# Mutational analysis of a nanobody against a DUF2004 domain protein

The surface covered by the nanobody comprised a stretch of β-strands, with a neighbouring helix and loops, on a DUF2004 domain-containing protein from Eubacteriales. All structures and effects on binding described here were computed, and none was measured experimentally.

Target sequence: MDAVGKMLDEAEKLAEKAKAAIKAALADEDSRYHSVVTFFMEFHRDDVGPDIAAELFPGTDPSKLSFGEMVDFLKLKRFGSLVDDEMEQQVFIMDMSFNPEITDELMVIYFDLNQEIFCITHES

Starting nanobody: EVQLVESGGGLVQAGGSLRLSCAASGSLSLIFLMGWYRQAPGKQRVVVASISRFGGTSYSNSVKGRFTISRDNAKNTVYLQMNSLKPEDTAVYYCWLVTSTPGDYWGQGTQVTVSS

Structure prediction before any mutation:
Amino acid sequence: MDAVGKMLDEAEKLAEKAKAAIKAALADEDSRYHSVVTFFMEFHRDDVGPDIAAELFPGTDPSKLSFGEMVDFLKLKRFGSLVDDEMEQQVFIMDMSFNPEITDELMVIYFDLNQEIFCITHES
Amino acid sequence: EVQLVESGGGLVQAGGSLRLSCAASGSLSLIFLMGWYRQAPGKQRVVVASISRFGGTSYSNSVKGRFTISRDNAKNTVYLQMNSLKPEDTAVYYCWLVTSTPGDYWGQGTQVTVSS
């Protein structure tokens, strides 16, 4: 099994690793990703309004969720690969959403071939 | 082989504005994220703002509503528009970027000093 096939086959394991990295960035104000992950949680808990937040976090009182608890609601939307032809570097991109039918905002996590996270962004 | 050059720092009175620029050059793979951090004397570096290759932005709470980050992908350049400056914004501002190639990609810094 080649390296690309191995990465794609491990999507659920890597999604758990991504959630752990997001939680770590939330807890670490010195992380370059702290503001990215904090914005993402604030937007979905506080800025979308209570009716939408209730749909995103069913069975909860969203006003009482911590940002760390919210991470557990993230769902894998897409996991794919990208090759930078000029540098011949293989990267893997994981898109996560609280609910793609309700929100266009994605948490986006980038992995190298060694399963190491090297970038966390948000996109719409 | 990657070089980051900041410019636009200086001395400004409280309430004033400055615009920082940072141009990346050299042998670059795709740049997935560009941003700024700042370091006041005797303090740790803190992230100020970042912008993804698709335009997603983030800001620290201390600068939200006052600072705006933007990016010109054709020029590999990131900008930080700083409005309503306060003395506590005084720091050396460093740009940074993230590619798939491992390494620390930081500029040499530009001084911003906000007088009361």

Residues are numbered sequentially along each chain, not by an antibody scheme. Initially, CDR1 lay against target Met87, Val91 and Tyr110, CDR2 against target Thr121 to Glu123 and helical Ser35 and Val36, and CDR3 against target Arg32, Phe118 and Cys119. All mutations were made in the binder, each trial starting from the running best.

Trial 1. G55Y and S58P in CDR2, with W96Y in CDR3, lowered predicted affinity. Tyr55 reached much further than glycine and hydrogen-bonded to target Asp95. However, the pose shifted, and position 58 left target Ser35 and Val36 while position 96 left target Arg32. The new contacts apparently did not repay these losses.

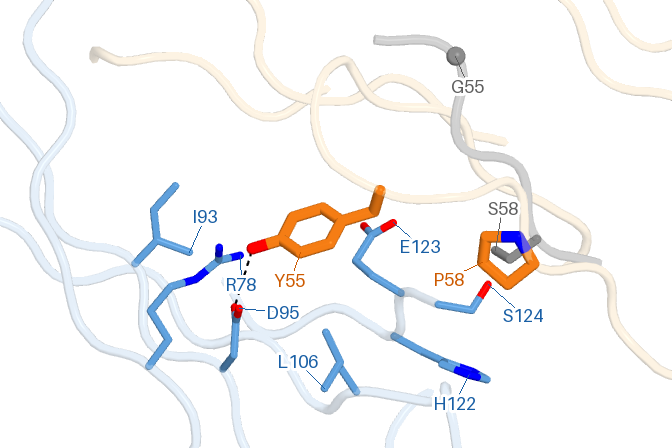
G55Y and S58P near target Asp95, Leu106 and Glu123, with the old binder laid onto the new pose (old side chains gray, new ones orange, target residues blue). Dashes in these pictures mark polar contacts in a single prediction; only those that persist from model to model count as bonds in the text.

Trial 2. S58A in CDR2 scored above the starting design and became the running best. Alanine gave up the serine's hydrogen bond to target Ser35 but still packed against Ser35 and Val36. A methyl group may have suited this partly nonpolar spot better than a hydroxyl, which is costly to strip of water.

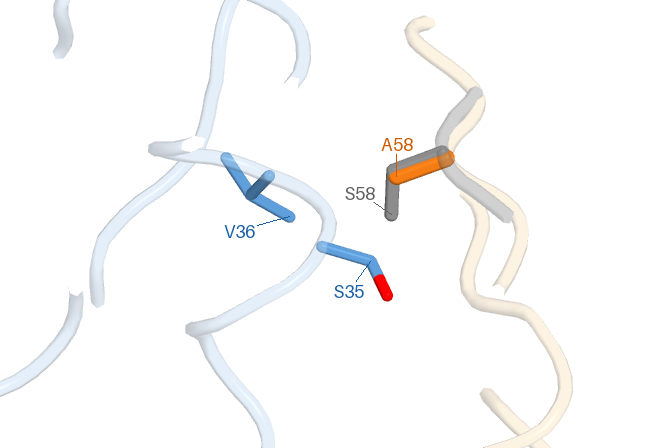
S58A beside target Ser35 and Val36.

Trial 3. With S52E in CDR2 and W96P and D104Q in CDR3, predicted affinity was far lower. No reliable complex was obtained. Ser52 had hydrogen-bonded to target Glu123, which a glutamate could repel, while Trp96 and Asp104 had held target Arg32 by packing and a salt bridge. Any of the three changes could have been responsible.

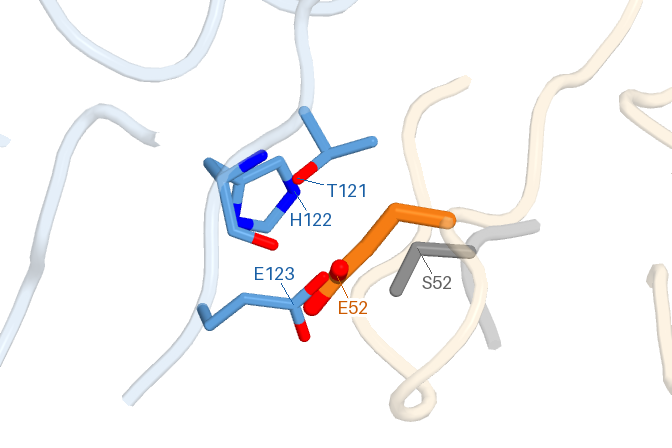
S52E near target Thr121, His122 and Glu123, with the variant laid onto the earlier pose.

Trial 4. F32Y and L33Y in CDR1, with S52N in CDR2, scored far below the running best. The binder could not be placed with confidence. Its Phe32 had rested on target Val91, Tyr110 and Phe118, and its Leu33 on target Tyr33 and Cys119. Two tyrosines may have crowded this hydrophobic patch, although asparagine could also have disturbed the bond to target Glu123.

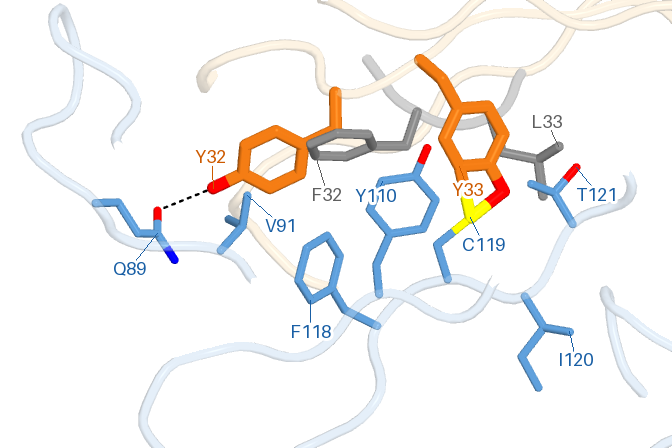
F32Y and L33Y near target Val91, Tyr110, Phe118 and Cys119.

Trial 5. S100T in CDR3 gave a much lower predicted affinity. Like serine, threonine hydrogen-bonded to target Gln89 and lay against Phe118, so the contacts did not explain the drop.

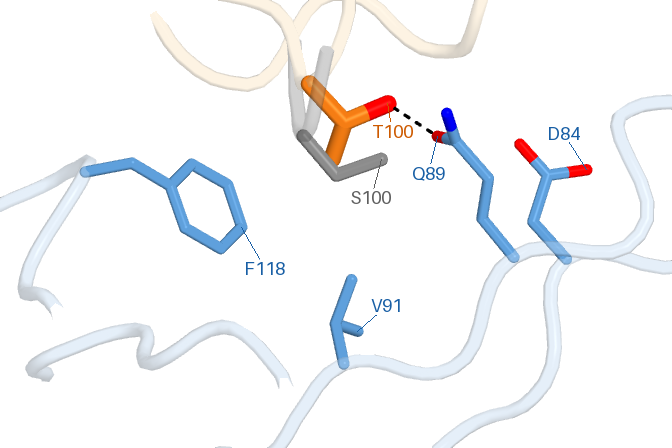
S100T beside target Gln89 and Phe118.

Trial 6. The combination of F54K and G56L in CDR2 with T101N in CDR3 scored well below the running best. Lys54 made a backbone hydrogen bond to target Glu123, but no salt bridge. Leu56 added packing on target His122 and Glu123, and Asn101 on target Gln89. Meanwhile, binder Leu30, Ser52 and Thr57 each lost a contact, possibly outweighing these gains.

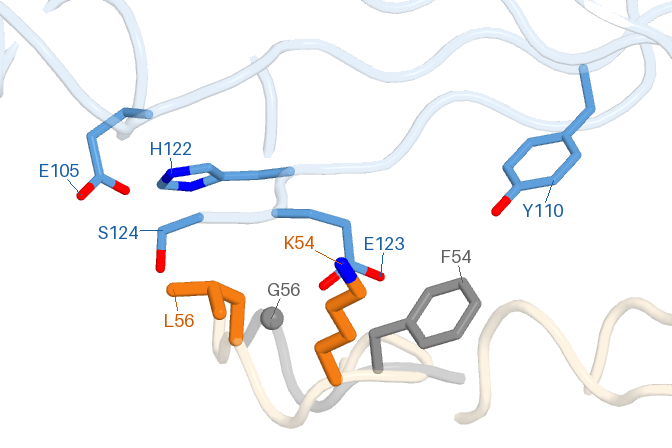
G56L and F54K near target His122 and Glu123.

Trial 7. Predicted affinity was much lower with F54Y and Y59L in CDR2 and S100D in CDR3. The binder adopted a different pose, which took residue 54 from target Glu123 to Leu82, Asp84, Val91 and Tyr110. Leu59 only grazed the target, and Asp100 kept none of the serine's contacts. An added negative charge may have been unwelcome on this acidic protein.

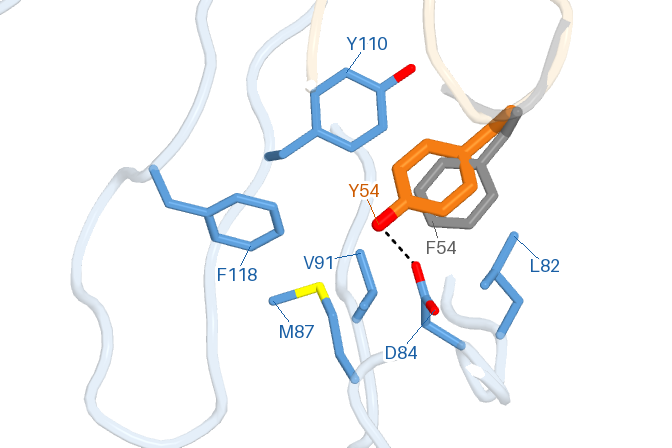
F54Y near target Leu82, Asp84, Val91 and Tyr110, with the old binder laid onto the new pose.

Trial 8. Y59H in CDR2, with W96Q and V98F in CDR3, scored far below the running best. The pose was too uncertain to interpret. Tyr59 had been peripheral, whereas Trp96 had covered target Arg32 and Val98 had fitted against target Arg32, Phe118 and Cys119. Removing the indole or enlarging the valine plausibly spoiled this fit.

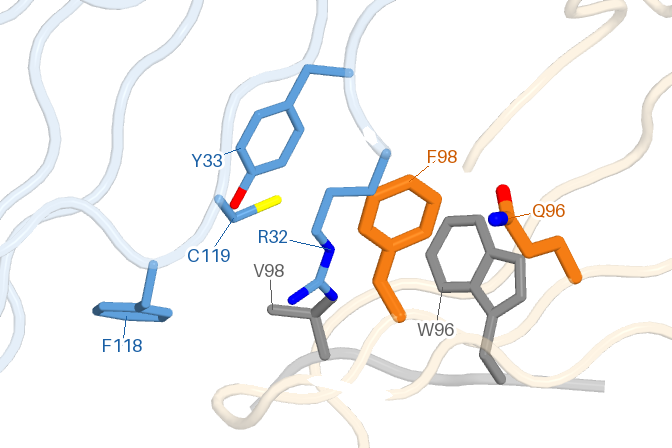
V98F and W96Q near target Arg32, Phe118 and Cys119.

Trial 9. T99F in CDR3 lowered predicted affinity. Both side chains made only marginal contact with target Phe118, so the ring added no useful packing and the contacts offered no clear cause.

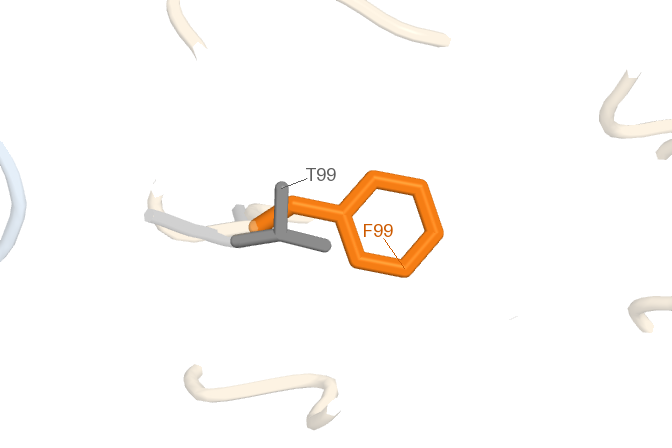
T99F, with no target residue close enough to be drawn.

Trial 10. G56I in CDR2 scored about level with the running best and was not retained. Isoleucine packed on target His122, Glu123 and Ser124, which glycine had at most brushed. Gains and losses elsewhere seemed to cancel: for example, binder Ser52 acquired a hydrogen bond to the target His122 backbone while binder Thr57 lost its bond to that residue.

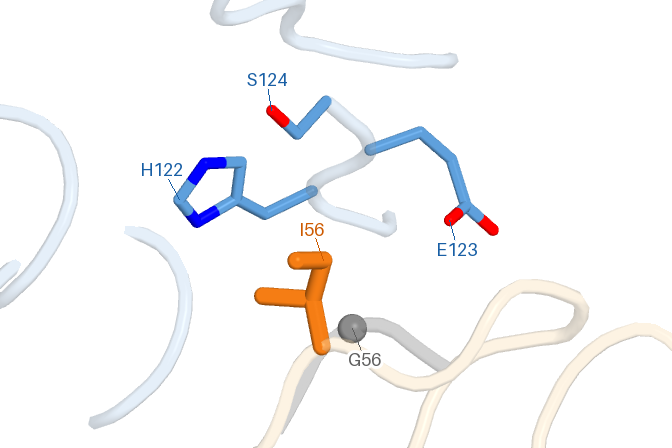
G56I beside target His122, Glu123 and Ser124.

Trial 11. Three CDR1 mutations, S29R, F32W and L33I, left predicted affinity far lower. Trp32 kept the phenylalanine's partners, but Arg29 moved from target Met87 to Gln89, and Ile33 from target Tyr33 and Cys119 to Tyr110. The pose shifted and binder Ser52 lost its bond to target Glu123, suggesting that the bulkier loop had displaced CDR2.

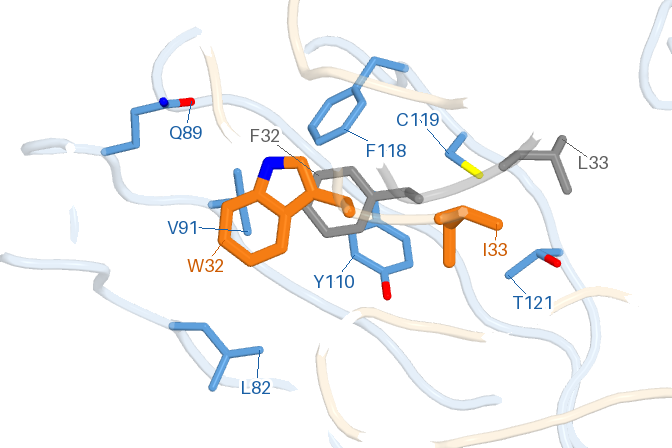
F32W and L33I near target Val91, Tyr110, Phe118 and Cys119.

Trial 12. F54G in CDR2 scored below the running best. Glycine formed a backbone hydrogen bond to target Glu123, but in this setting the bond apparently did not make up for the ring's lost packing on that residue.

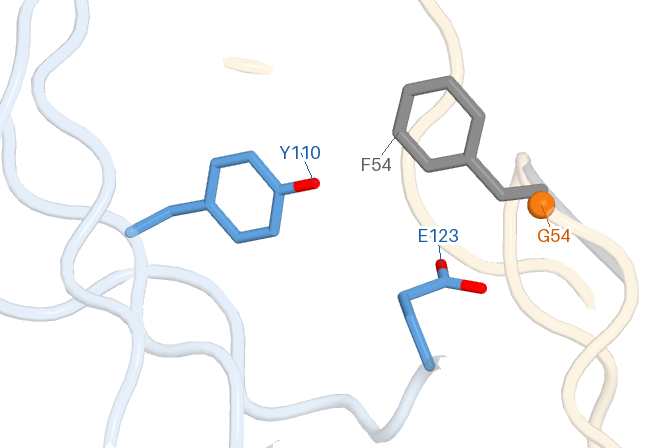
F54G near target Tyr110 and Glu123.

Trial 13. Combining S27F in CDR1, F54R in CDR2 and L97D in CDR3 gave a far lower predicted affinity. No dependable pose emerged. Phe54 had leaned on target Glu123, while Ser27 and Leu97 had scarcely met the target. Residue 97 probably faced into the nanobody, where a charge could be destabilizing, but its effect was not isolated.

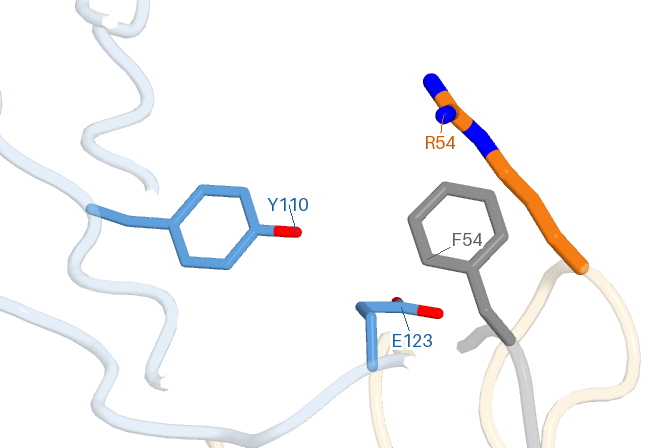
F54R near target Tyr110 and Glu123.

Trial 14. F32I in CDR1, with F54G and G56I in CDR2, gave a higher predicted affinity, and all three were carried forward. Ile32 kept target Tyr110 and Phe118 but released Val91, and Ile56 packed on target His122 and Glu123. Binder Gly54 and Arg53 made backbone hydrogen bonds to target Glu123, and binder Ser52 bonded to the target His122 backbone. In CDR1, Leu28 gained target Met87 while Leu30 left target Asp84. Neither CDR2 mutation had helped alone, and F32I was never tested singly. Together, the smaller side chains at 32 and 54 may have let CDR2 settle more closely on the target strand.

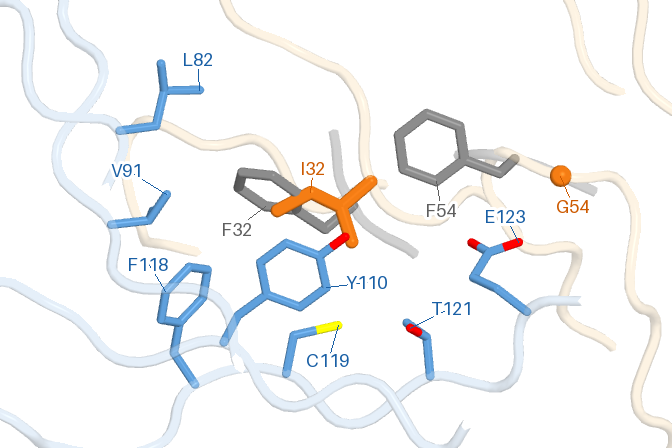
F32I and F54G near target Tyr110, Phe118 and Glu123.

Trial 15. G55R in CDR2 scored far below the new running best. Glycine had lain just within reach of target Glu123, but arginine found no stable partner despite its opposite charge. Binder Leu28 and Ser100 also lost packing. The turn may have needed glycine's backbone flexibility.

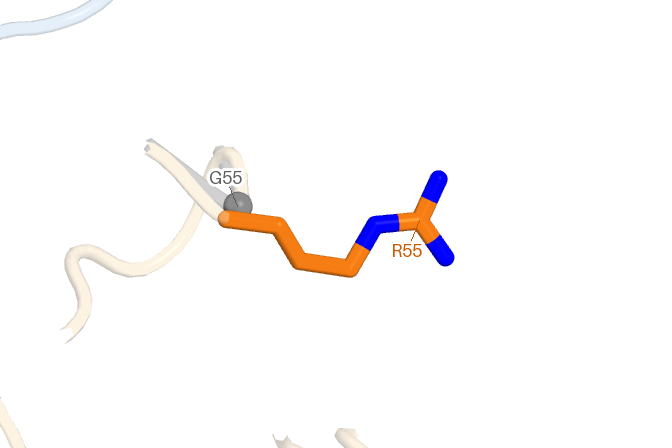
G55R, with no target residue near enough to be drawn.

Trial 16. Predicted affinity was lower with L30G in CDR1. Leucine no longer had a persistent target contact, and glycine only skimmed target Asp84 and Met87. Binder Leu28 lost its packing on target Met87, so Leu30 may have helped indirectly by shaping the loop.

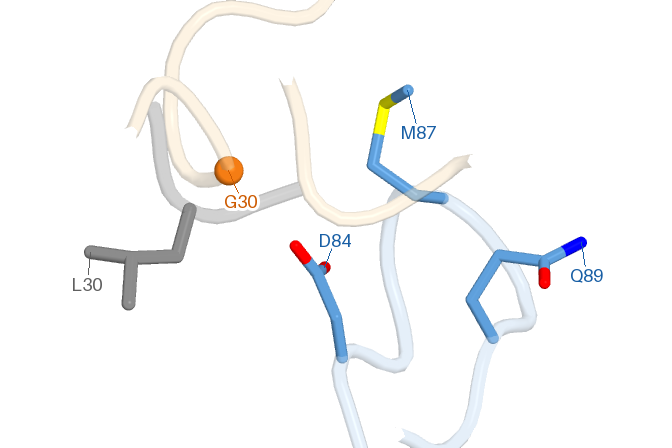
L30G near target Asp84, Met87 and Gln89.

Trial 17. S100T in CDR3, applied to the current running best, left predicted affinity essentially unchanged and was not kept. Threonine retained the serine's packing on target Val91 and added a hydrogen bond to Asp84, while binder Leu28 lost target Met87. The contrast with trial 5 suggested that tolerance of the extra methyl group depended on the surrounding interface.

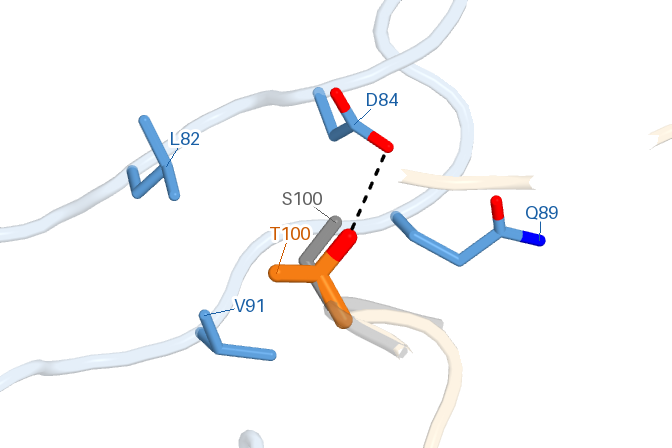
S100T beside target Asp84 and Val91.

Trial 18. L30G, L33E and M34I, in CDR1, scored far below the running best. Binder Leu33 had packed on target Cys119 and Thr121, which glutamate hardly reached, and a carboxylate was probably ill suited to that sheltered site. Residue 34 had no lasting target contact in either form. L30G, already unfavorable alone, may have contributed.

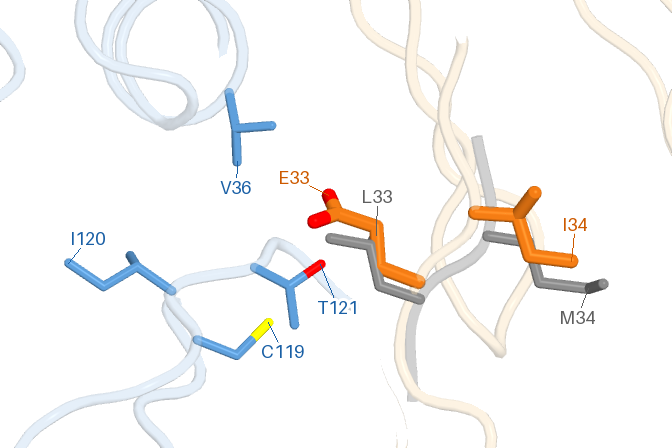
L33E and M34I near target Val36, Cys119 and Thr121.

The best design overall was that of trial 14, carrying F32I, F54G, G56I and S58A. Its interface was modelled with confidence, and its predicted affinity was far higher than that of the starting nanobody.

Final nanobody: EVQLVESGGGLVQAGGSLRLSCAASGSLSLIILMGWYRQAPGKQRVVVASISRGGITAYSNSVKGRFTISRDNAKNTVYLQMNSLKPEDTAVYYCWLVTSTPGDYWGQGTQVTVSS

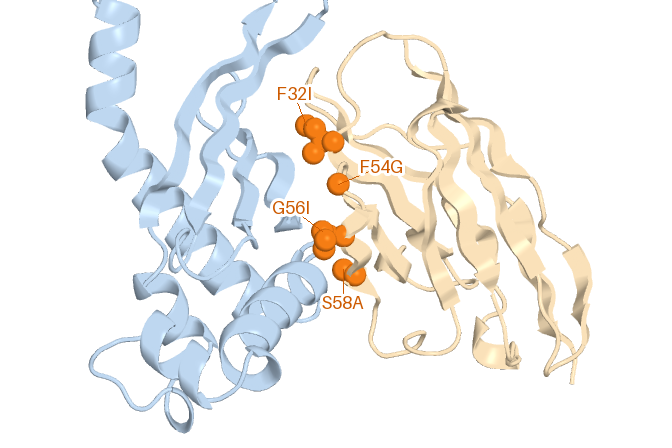
The final complex, with the target pale blue, the binder pale orange and side chains that differ from the start shown as orange spheres.

The predictions favored moderately sized hydrophobic side chains over target Tyr110, Phe118 and Cys119, supplied by binder Ile32, Leu33 and Val98. At target His122 and Glu123, they favored hydrogen bonds from Ser52 and the CDR2 backbone, with Ile56 for packing and Gly54 only in combination with the other changes. A small nonpolar residue at binder position 58 suited target Ser35 and Val36. Target Arg32 was held by the ring of binder Trp96, framework Val47 and the charge of Asp104. The predictions argued against replacing binder Gly55 with arginine, Leu30 with glycine or Thr99 with phenylalanine, although these residues made little direct contact. Larger aromatics at binder positions 32, 33 and 98 and new acidic residues were also disfavored, though these were tested only alongside other mutations.